The starting design was a helical minibinder of 94 residues that lay with its third helix across the strands and loops of its target, a DUF2185 domain-containing protein from an unclassified Dechloromonas.

Target sequence: MTWLFDQAPNCATFVTRGVIESNNPILFVSHDEDDHGWQFHGTLDAQADDARIVCLSHVLEIDPTMRDLADLPHGWVAWRQDENSPWQRELAPPEAYET

Starting binder sequence: RTLLEKQIDSLRELIAEVKDLVREAKAAGFKKKVRAFKKILEVLEDELADAEEALEANKDNPNSPEVTRMILLIQYPKIKATFYISLILAAPNQ

The predicted pose of the binder on its target:
Amino acid sequence: MTWLFDQAPNCATFVTRGVIESNNPILFVSHDEDDHGWQFHGTLDAQADDARIVCLSHVLEIDPTMRDLADLPHGWVAWRQDENSPWQRELAPPEAYET
Amino acid sequence: RTLLEKQIDSLRELIAEVKDLVREAKAAGFKKKVRAFKKILEVLEDELADAEEALEANKDNPNSPEVTRMILLIQYPKIKATFYISLILAAPNQ
């Protein structure tokens, strides 16, 4: 497998529990400006308690189509209505967590 | 209650929690923690304002892609904020 991400396969990511435990399709991806990390969300009703930390390579094992977002710049997000819809990419809202 | 309304409710709850953390850190004299919690509060309050605007604008179309987008944009900062709150609480009091 060709690794396309700028972050290493063992980069920690936040993933909503439903992606891991319930096969929910991923609907939202962020490539965060503050730490260049990644988030992957699969439900519209997730709460903070649903967050899990997994390595980036594990996300690619769950959903290999995430390779299509490897070029998402840091500070950007991508979202889609459902797993059969095209991704919509946009600049993320400003973050203030770096101080 | 719609999904957007539920996400707004949970965001309001998190904001209230962070306001309490600011108050507690002020009372304890932990200046760096006060600053850090206030920055989190600013992010969350900006997201709440955007979410409330989207809710009103989409009152007649609660299943629009704009609503889906806003729900997802609320979820992502809440998770990040909760993570940073944990880091701040674990940090030395200086």

Along helix 3, binder L72, Y76 and I79 covered a strand surface that included target F14, F28, Q39 and H41. Helix 1 met the target loop from L44 to Q47, and helix 2 ran beside the target's C-terminal tail. All structures and binding effects described here are computed estimates, which only experiments could confirm.

The first variant carried L72F, at a binder leucine that rested against target F28 and L44. Predicted binding was improved, and the mutation was kept. The phenylalanine held both contacts and also reached target L27 and H41, suggesting that a broad aromatic ring filled this largely hydrophobic site more completely.

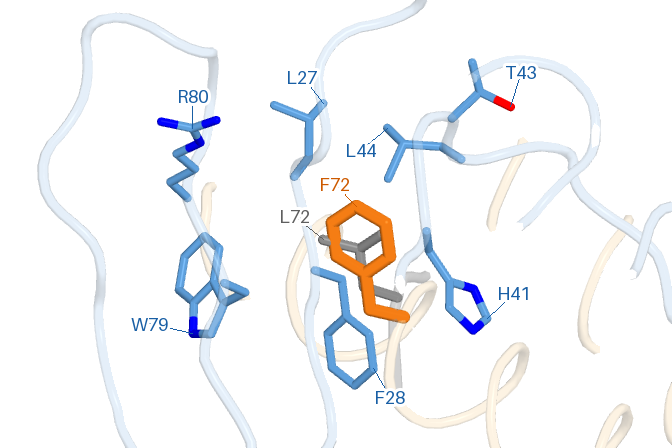
L72F among target L27, F28, H41 and L44, with the old side chain in gray, the new one in orange and target residues in blue. Each close-up shows one of several predicted models, with close polar atoms joined by dashes; the description keeps to bonds found in a majority of the models.

On that background, K78N replaced a helix 3 lysine that hydrogen-bonded to target Q47. The variant was predicted to bind more weakly and was set aside. Asparagine only grazed target A48 and was probably too short to reach the lysine's partner.

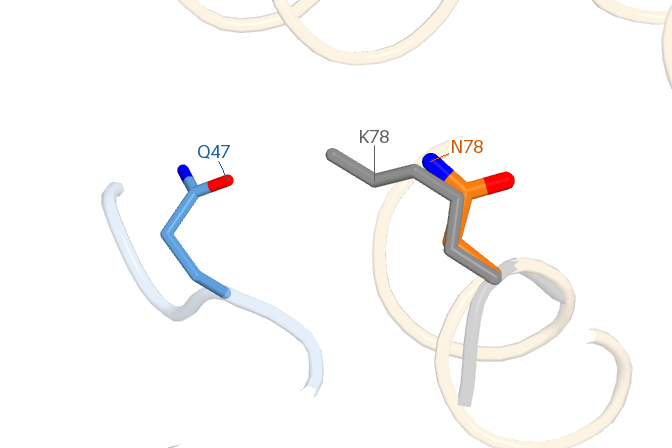
K78N beside target Q47.

E47Y altered a helix 2 glutamate that had no consistent target contact in the best design so far. It was predicted to be advantageous and was carried forward with L72F. The tyrosine lay against target P93. Aromatic rings often pack well on proline, which may have given helix 2 a better hold on the tail.

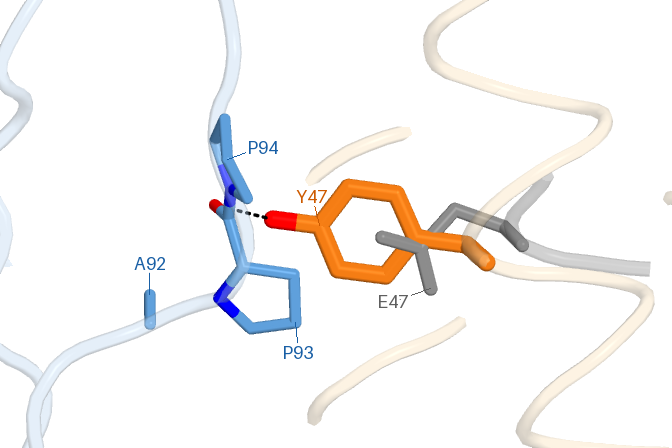
E47Y beside target A92, P93 and P94.

Q75D changed a helix 3 glutamine that hydrogen-bonded to target H41 and to the backbone of target T43, D45 and A46. Predicted binding was reduced, so the glutamine stayed. Aspartate made none of those bonds and merely brushed the site. It is shorter and lacks an amide to donate hydrogen bonds, which likely left it unable to bridge strand and loop.

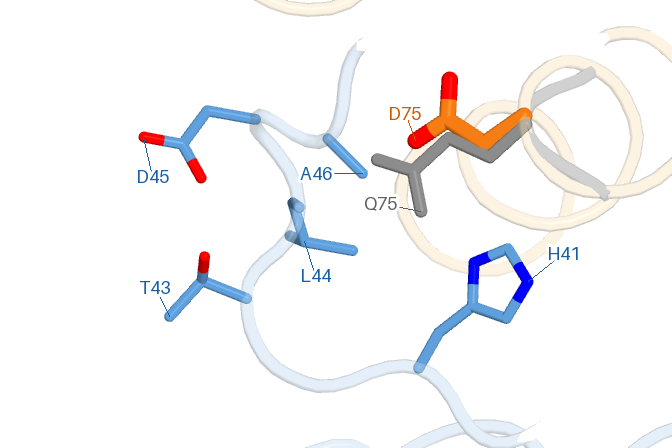
Q75D with target H41 and the loop from T43 to A46.

P77D replaced a helix 3 proline in faint contact with target Y97. This variant was predicted to bind more tightly and became the best design so far. The aspartate hydrogen-bonded to Y97, although it sat near the like charge of target E95. The new bond plausibly outweighed that repulsion, and removing a proline may also have eased the helix.

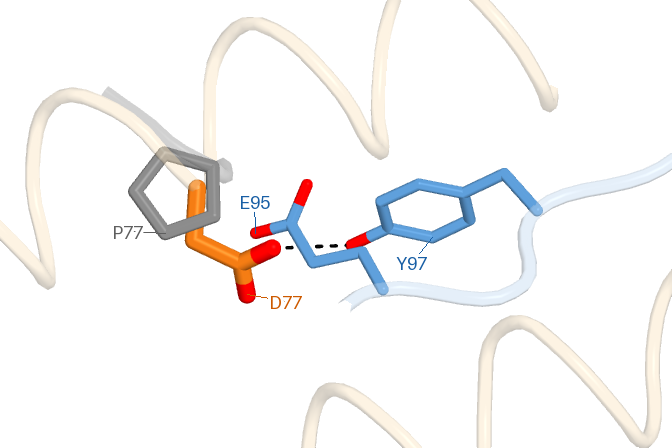
P77D near target E95 and Y97.

D77K then reversed the charge of that aspartate, the partner of target Y97 and neighbor of target E95. The mutation was predicted to be harmful and was dropped. Lysine formed a salt bridge with E95, but Y97 lost both the hydrogen bond and its packing with binder I40. Engaging Y97 seemed to matter more than matching charges.

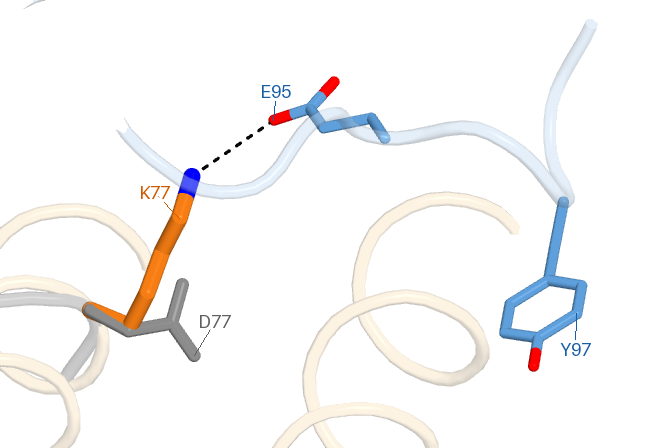
D77K near target E95 and Y97.

Earlier in helix 3, P65S exchanged a proline that leaned on target W79. Predicted binding was unchanged, and the proline was retained. Serine touched the same tryptophan, so the contact apparently did not require a proline ring.

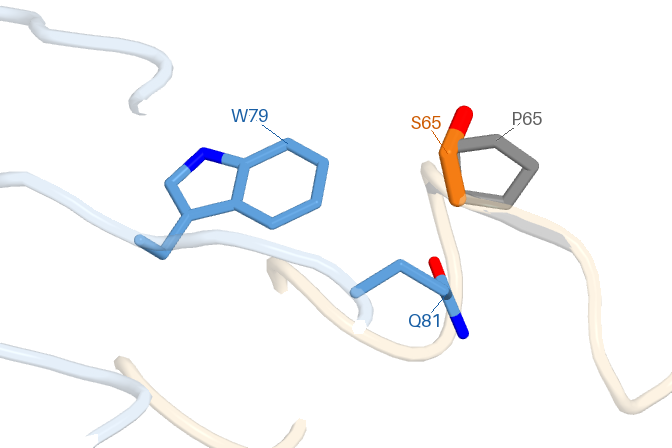
P65S beside target W79 and Q81.

Y76R replaced a binder tyrosine that contacted target F28, S30 and Q39 and hydrogen-bonded to Q39 through its backbone. It was predicted to be tolerated, without a gain, and was not adopted. Arginine preserved those contacts and added a hydrogen bond to target S30 and salt bridges with target D32 and E95. The cost of desolvating and ordering a flexible, charged side chain may have offset these additions.

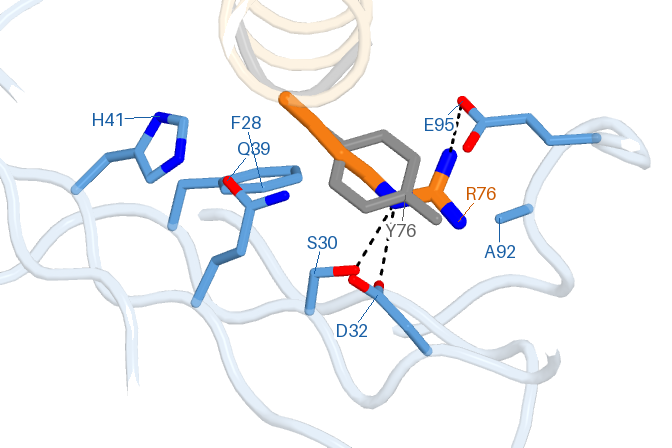
Y76R among target F28, S30, D32, Q39 and E95.

Y76I put isoleucine in place of the same tyrosine over target F28, S30 and Q39. Predicted binding was much weaker, and the variant was discarded. Isoleucine kept the local contacts and added target H41, while hydrogen bonds from binder Y47 to target E95 and from binder T68 to target Q81 disappeared. The binder may have shifted, but the local contacts did not explain so large a loss.

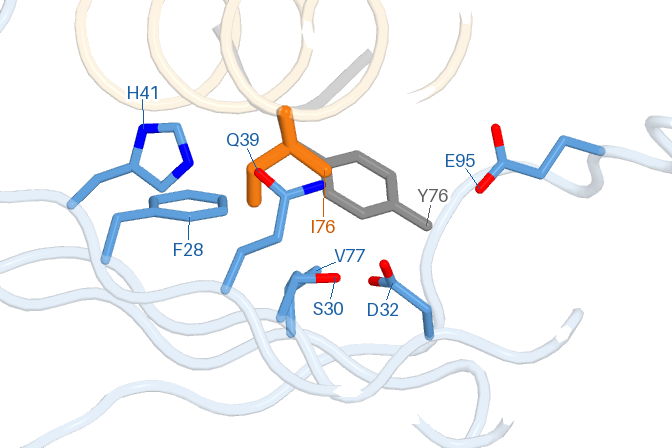
Y76I among target F28, S30, Q39 and H41.

A36V enlarged a helix 2 alanine that touched T99, the target's terminal residue. It was predicted to be harmless but no better, so alanine remained. Valine also reached target E98, though extra packing against a probably mobile chain end may be worth little.

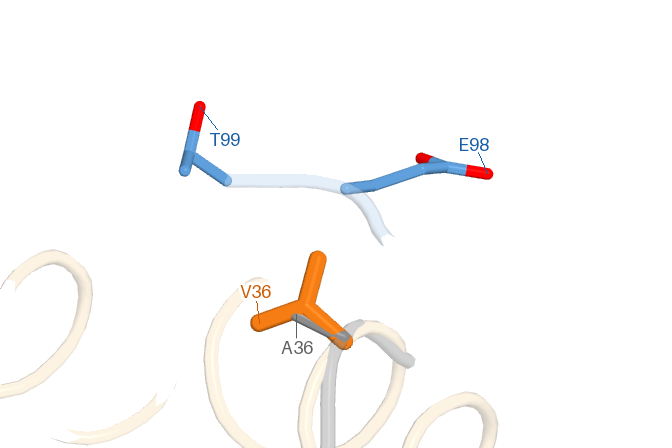
A36V beside target E98 and T99.

F72V changed the binder phenylalanine that by now sat among target L27, F28, H41, L44 and W79. The mutation was predicted to be severely damaging and was rejected. Valine reached only F28 and W79, and the hydrogen bonds from binder Q75 to target H41 and from the binder Y76 backbone to target Q39 were lost. An underfilled site likely unsettled its neighbors.

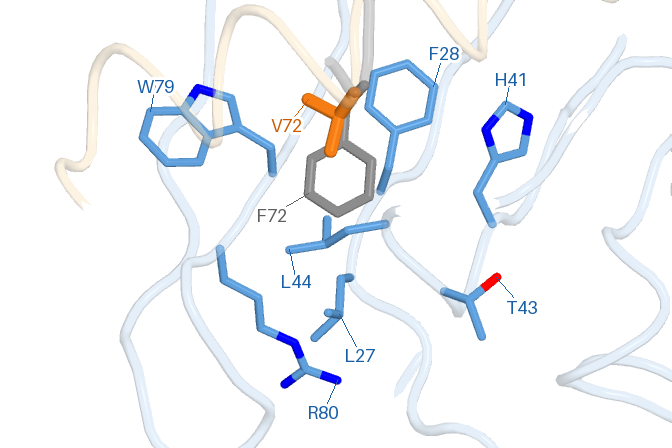
F72V among target L27, F28, H41, L44 and W79.

I79T replaced a helix 3 isoleucine lodged against target F14, Q39 and A51. Predicted binding was reduced, and isoleucine was kept. Threonine no longer reached A51, and binder Q7, S10 and Q75 each lost a hydrogen bond to the target. A smaller, more polar side chain probably suited this mostly nonpolar patch less well.

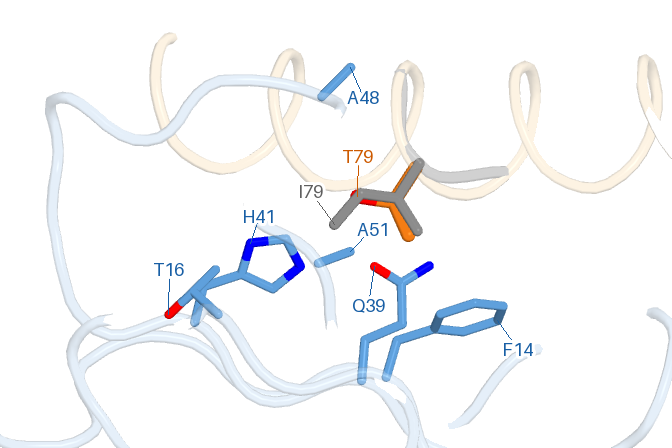
I79T among target F14, Q39 and A51.

In helix 1, L3F altered a leucine in contact with target L44. Predicted binding was essentially unchanged, so the mutation was not taken forward. The ring touched target D45 as well as L44, but an acidic loop residue presumably offered it little useful surface.

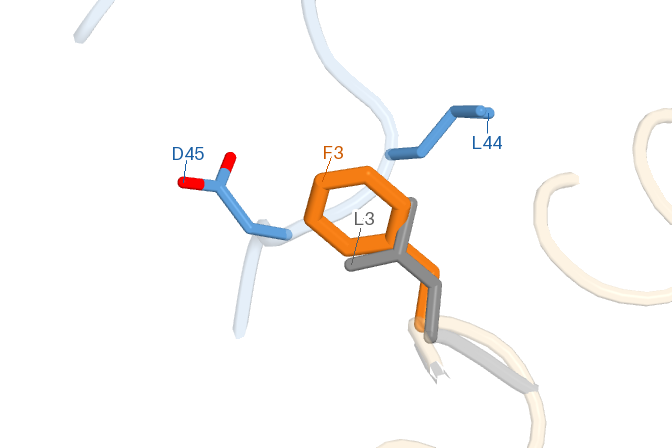
L3F beside target L44 and D45.

F72M returned to the binder ring surrounded by target L27, F28, H41, L44 and W79. This variant was predicted to bind far more weakly, and phenylalanine stayed. Methionine reached all of those residues except H41, and the same two neighboring hydrogen bonds were lost as with valine. Of the four side chains tried here, only phenylalanine packed against H41, which suggested that ring shape mattered beyond hydrophobicity.

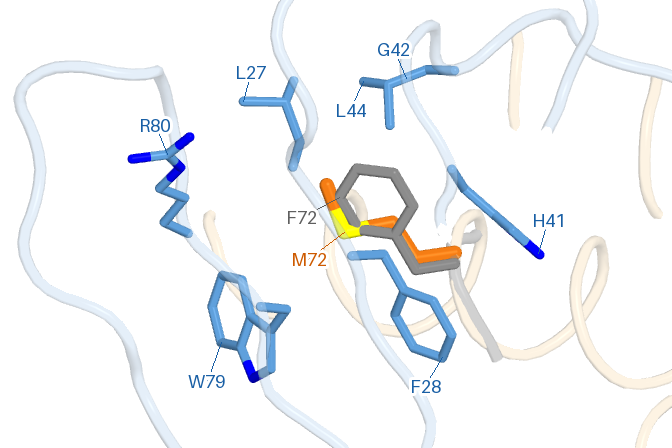
F72M among target L27, F28, H41, L44 and W79.

Y76T shortened the binder tyrosine lying over target F28, S30 and Q39. It was predicted to be tolerated, leaving the best design so far as it was. Threonine contacted target F28, Q39 and H41 and kept the backbone bond to Q39. Since it branches like isoleucine, branching alone could not explain their different outcomes. A polar group, common to tyrosine, arginine and threonine, may be what this position needed.

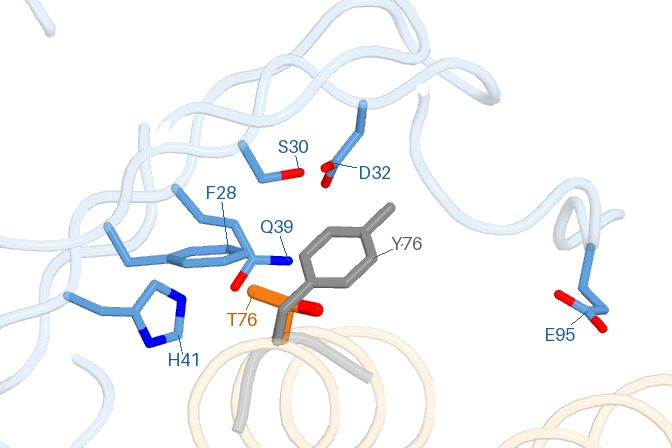
Y76T among target F28, S30, Q39 and H41.

L73V trimmed a helix 3 leucine that rested on target P93. Predicted binding was weaker, and the mutation was dropped. Valine still touched P93, so the contacts gave no explanation, although its lower helix propensity could have contributed.

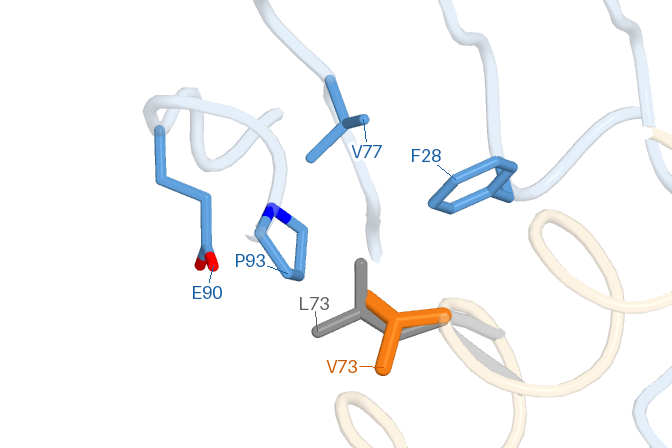
L73V near target F28, V77, E90 and P93.

D77H replaced the binder aspartate hydrogen-bonded to target Y97. Predicted binding was unchanged, and aspartate was retained. Histidine also bonded to Y97 and packed against both it and target E95, consistent with the bond counting for more than the charge.

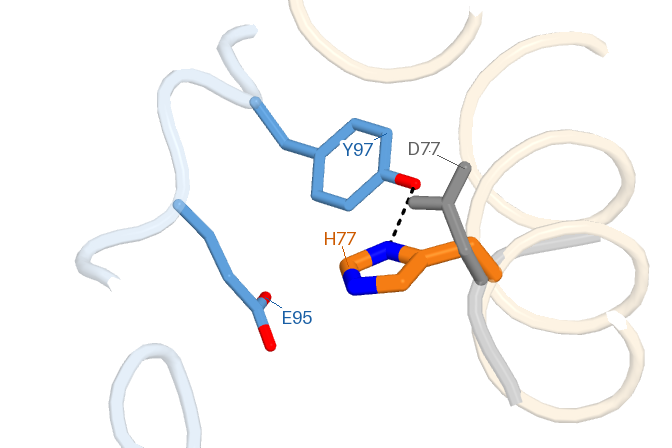
D77H near target E95 and Y97.

D77E lengthened the same aspartate, between target E95 and Y97, by one carbon. It was predicted to be harmless, with no advantage to carry forward. Glutamate stayed near E95 and kept the hydrogen bond to Y97, the likely reason it served equally well.

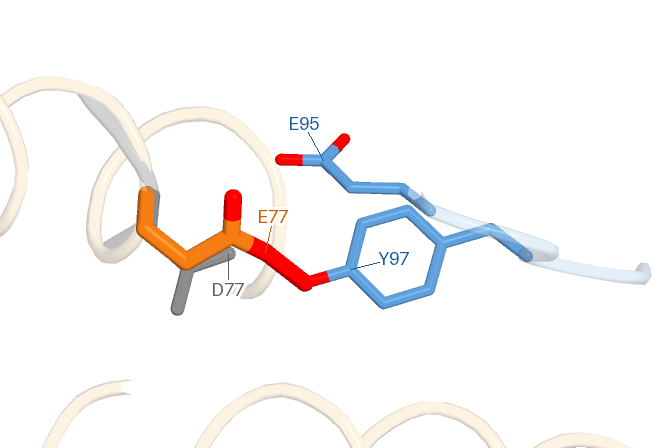
D77E near target E95 and Y97.

A36S added a hydroxyl to the helix 2 alanine touching target T99. Predicted binding was unchanged, and alanine stayed. Serine hydrogen-bonded to the backbone of target E98 and T99, but at a chain end such bonds may simply replace ones made with water.

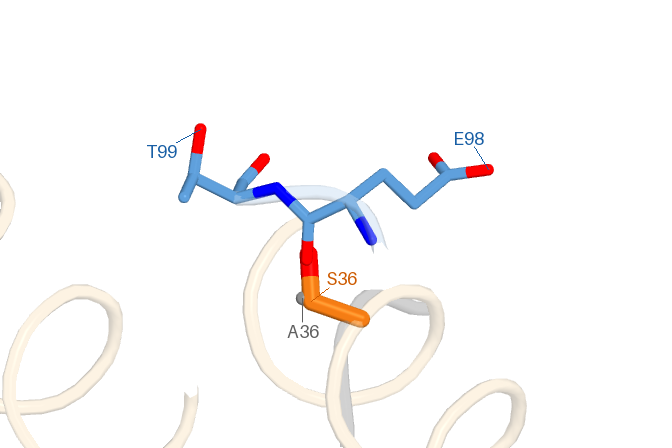
A36S beside target E98 and T99.

The best design overall combined L72F, E47Y and P77D. It was predicted to bind much more tightly than the starting design, and its interface was modelled with confidence.

Final binder sequence: RTLLEKQIDSLRELIAEVKDLVREAKAAGFKKKVRAFKKILEVLEDYLADAEEALEANKDNPNSPEVTRMIFLIQYDKIKATFYISLILAAPNQ

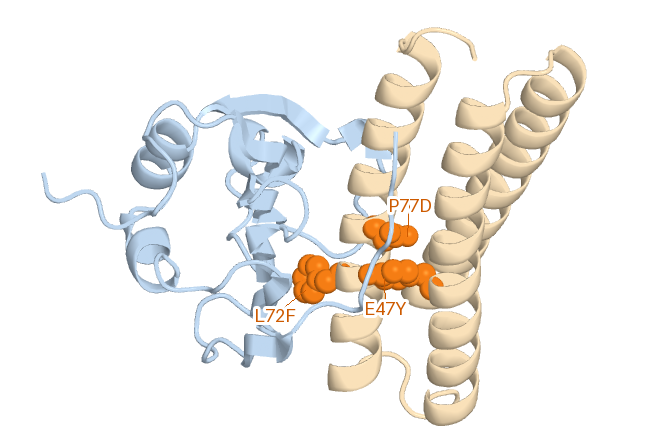
The final complex, with the target in pale blue, the binder in pale orange and the side chains from E47Y, L72F and P77D as orange spheres.

For this target, the predictions favor a binder anchored by helix 3, with phenylalanine at position 72 against target L27, F28, H41, L44 and W79, supported by leucine at 73 and isoleucine at 79. Beside that core they favor polar side chains long enough to reach their partners: binder Q75 for target H41 and the adjoining loop backbone, and binder K78 for target Q47. Binder K80 also paired with target D32, D34 and D35, though it was never varied. Along the target's tail, they favor tyrosine at binder position 47 against target P93, and a side chain at 77 that hydrogen-bonds to target Y97, whether aspartate, glutamate or histidine.

Binder positions 3, 36 and 65 were indifferent to the mutations tried, and 76 accepted polar side chains of quite different sizes. The predictions weigh most heavily against valine or methionine at 72 and isoleucine at 76. They also disfavor the shorter side chains tried at 73, 75, 78 and 79, and a lysine at 77 that gains a salt bridge at the expense of the bond to target Y97.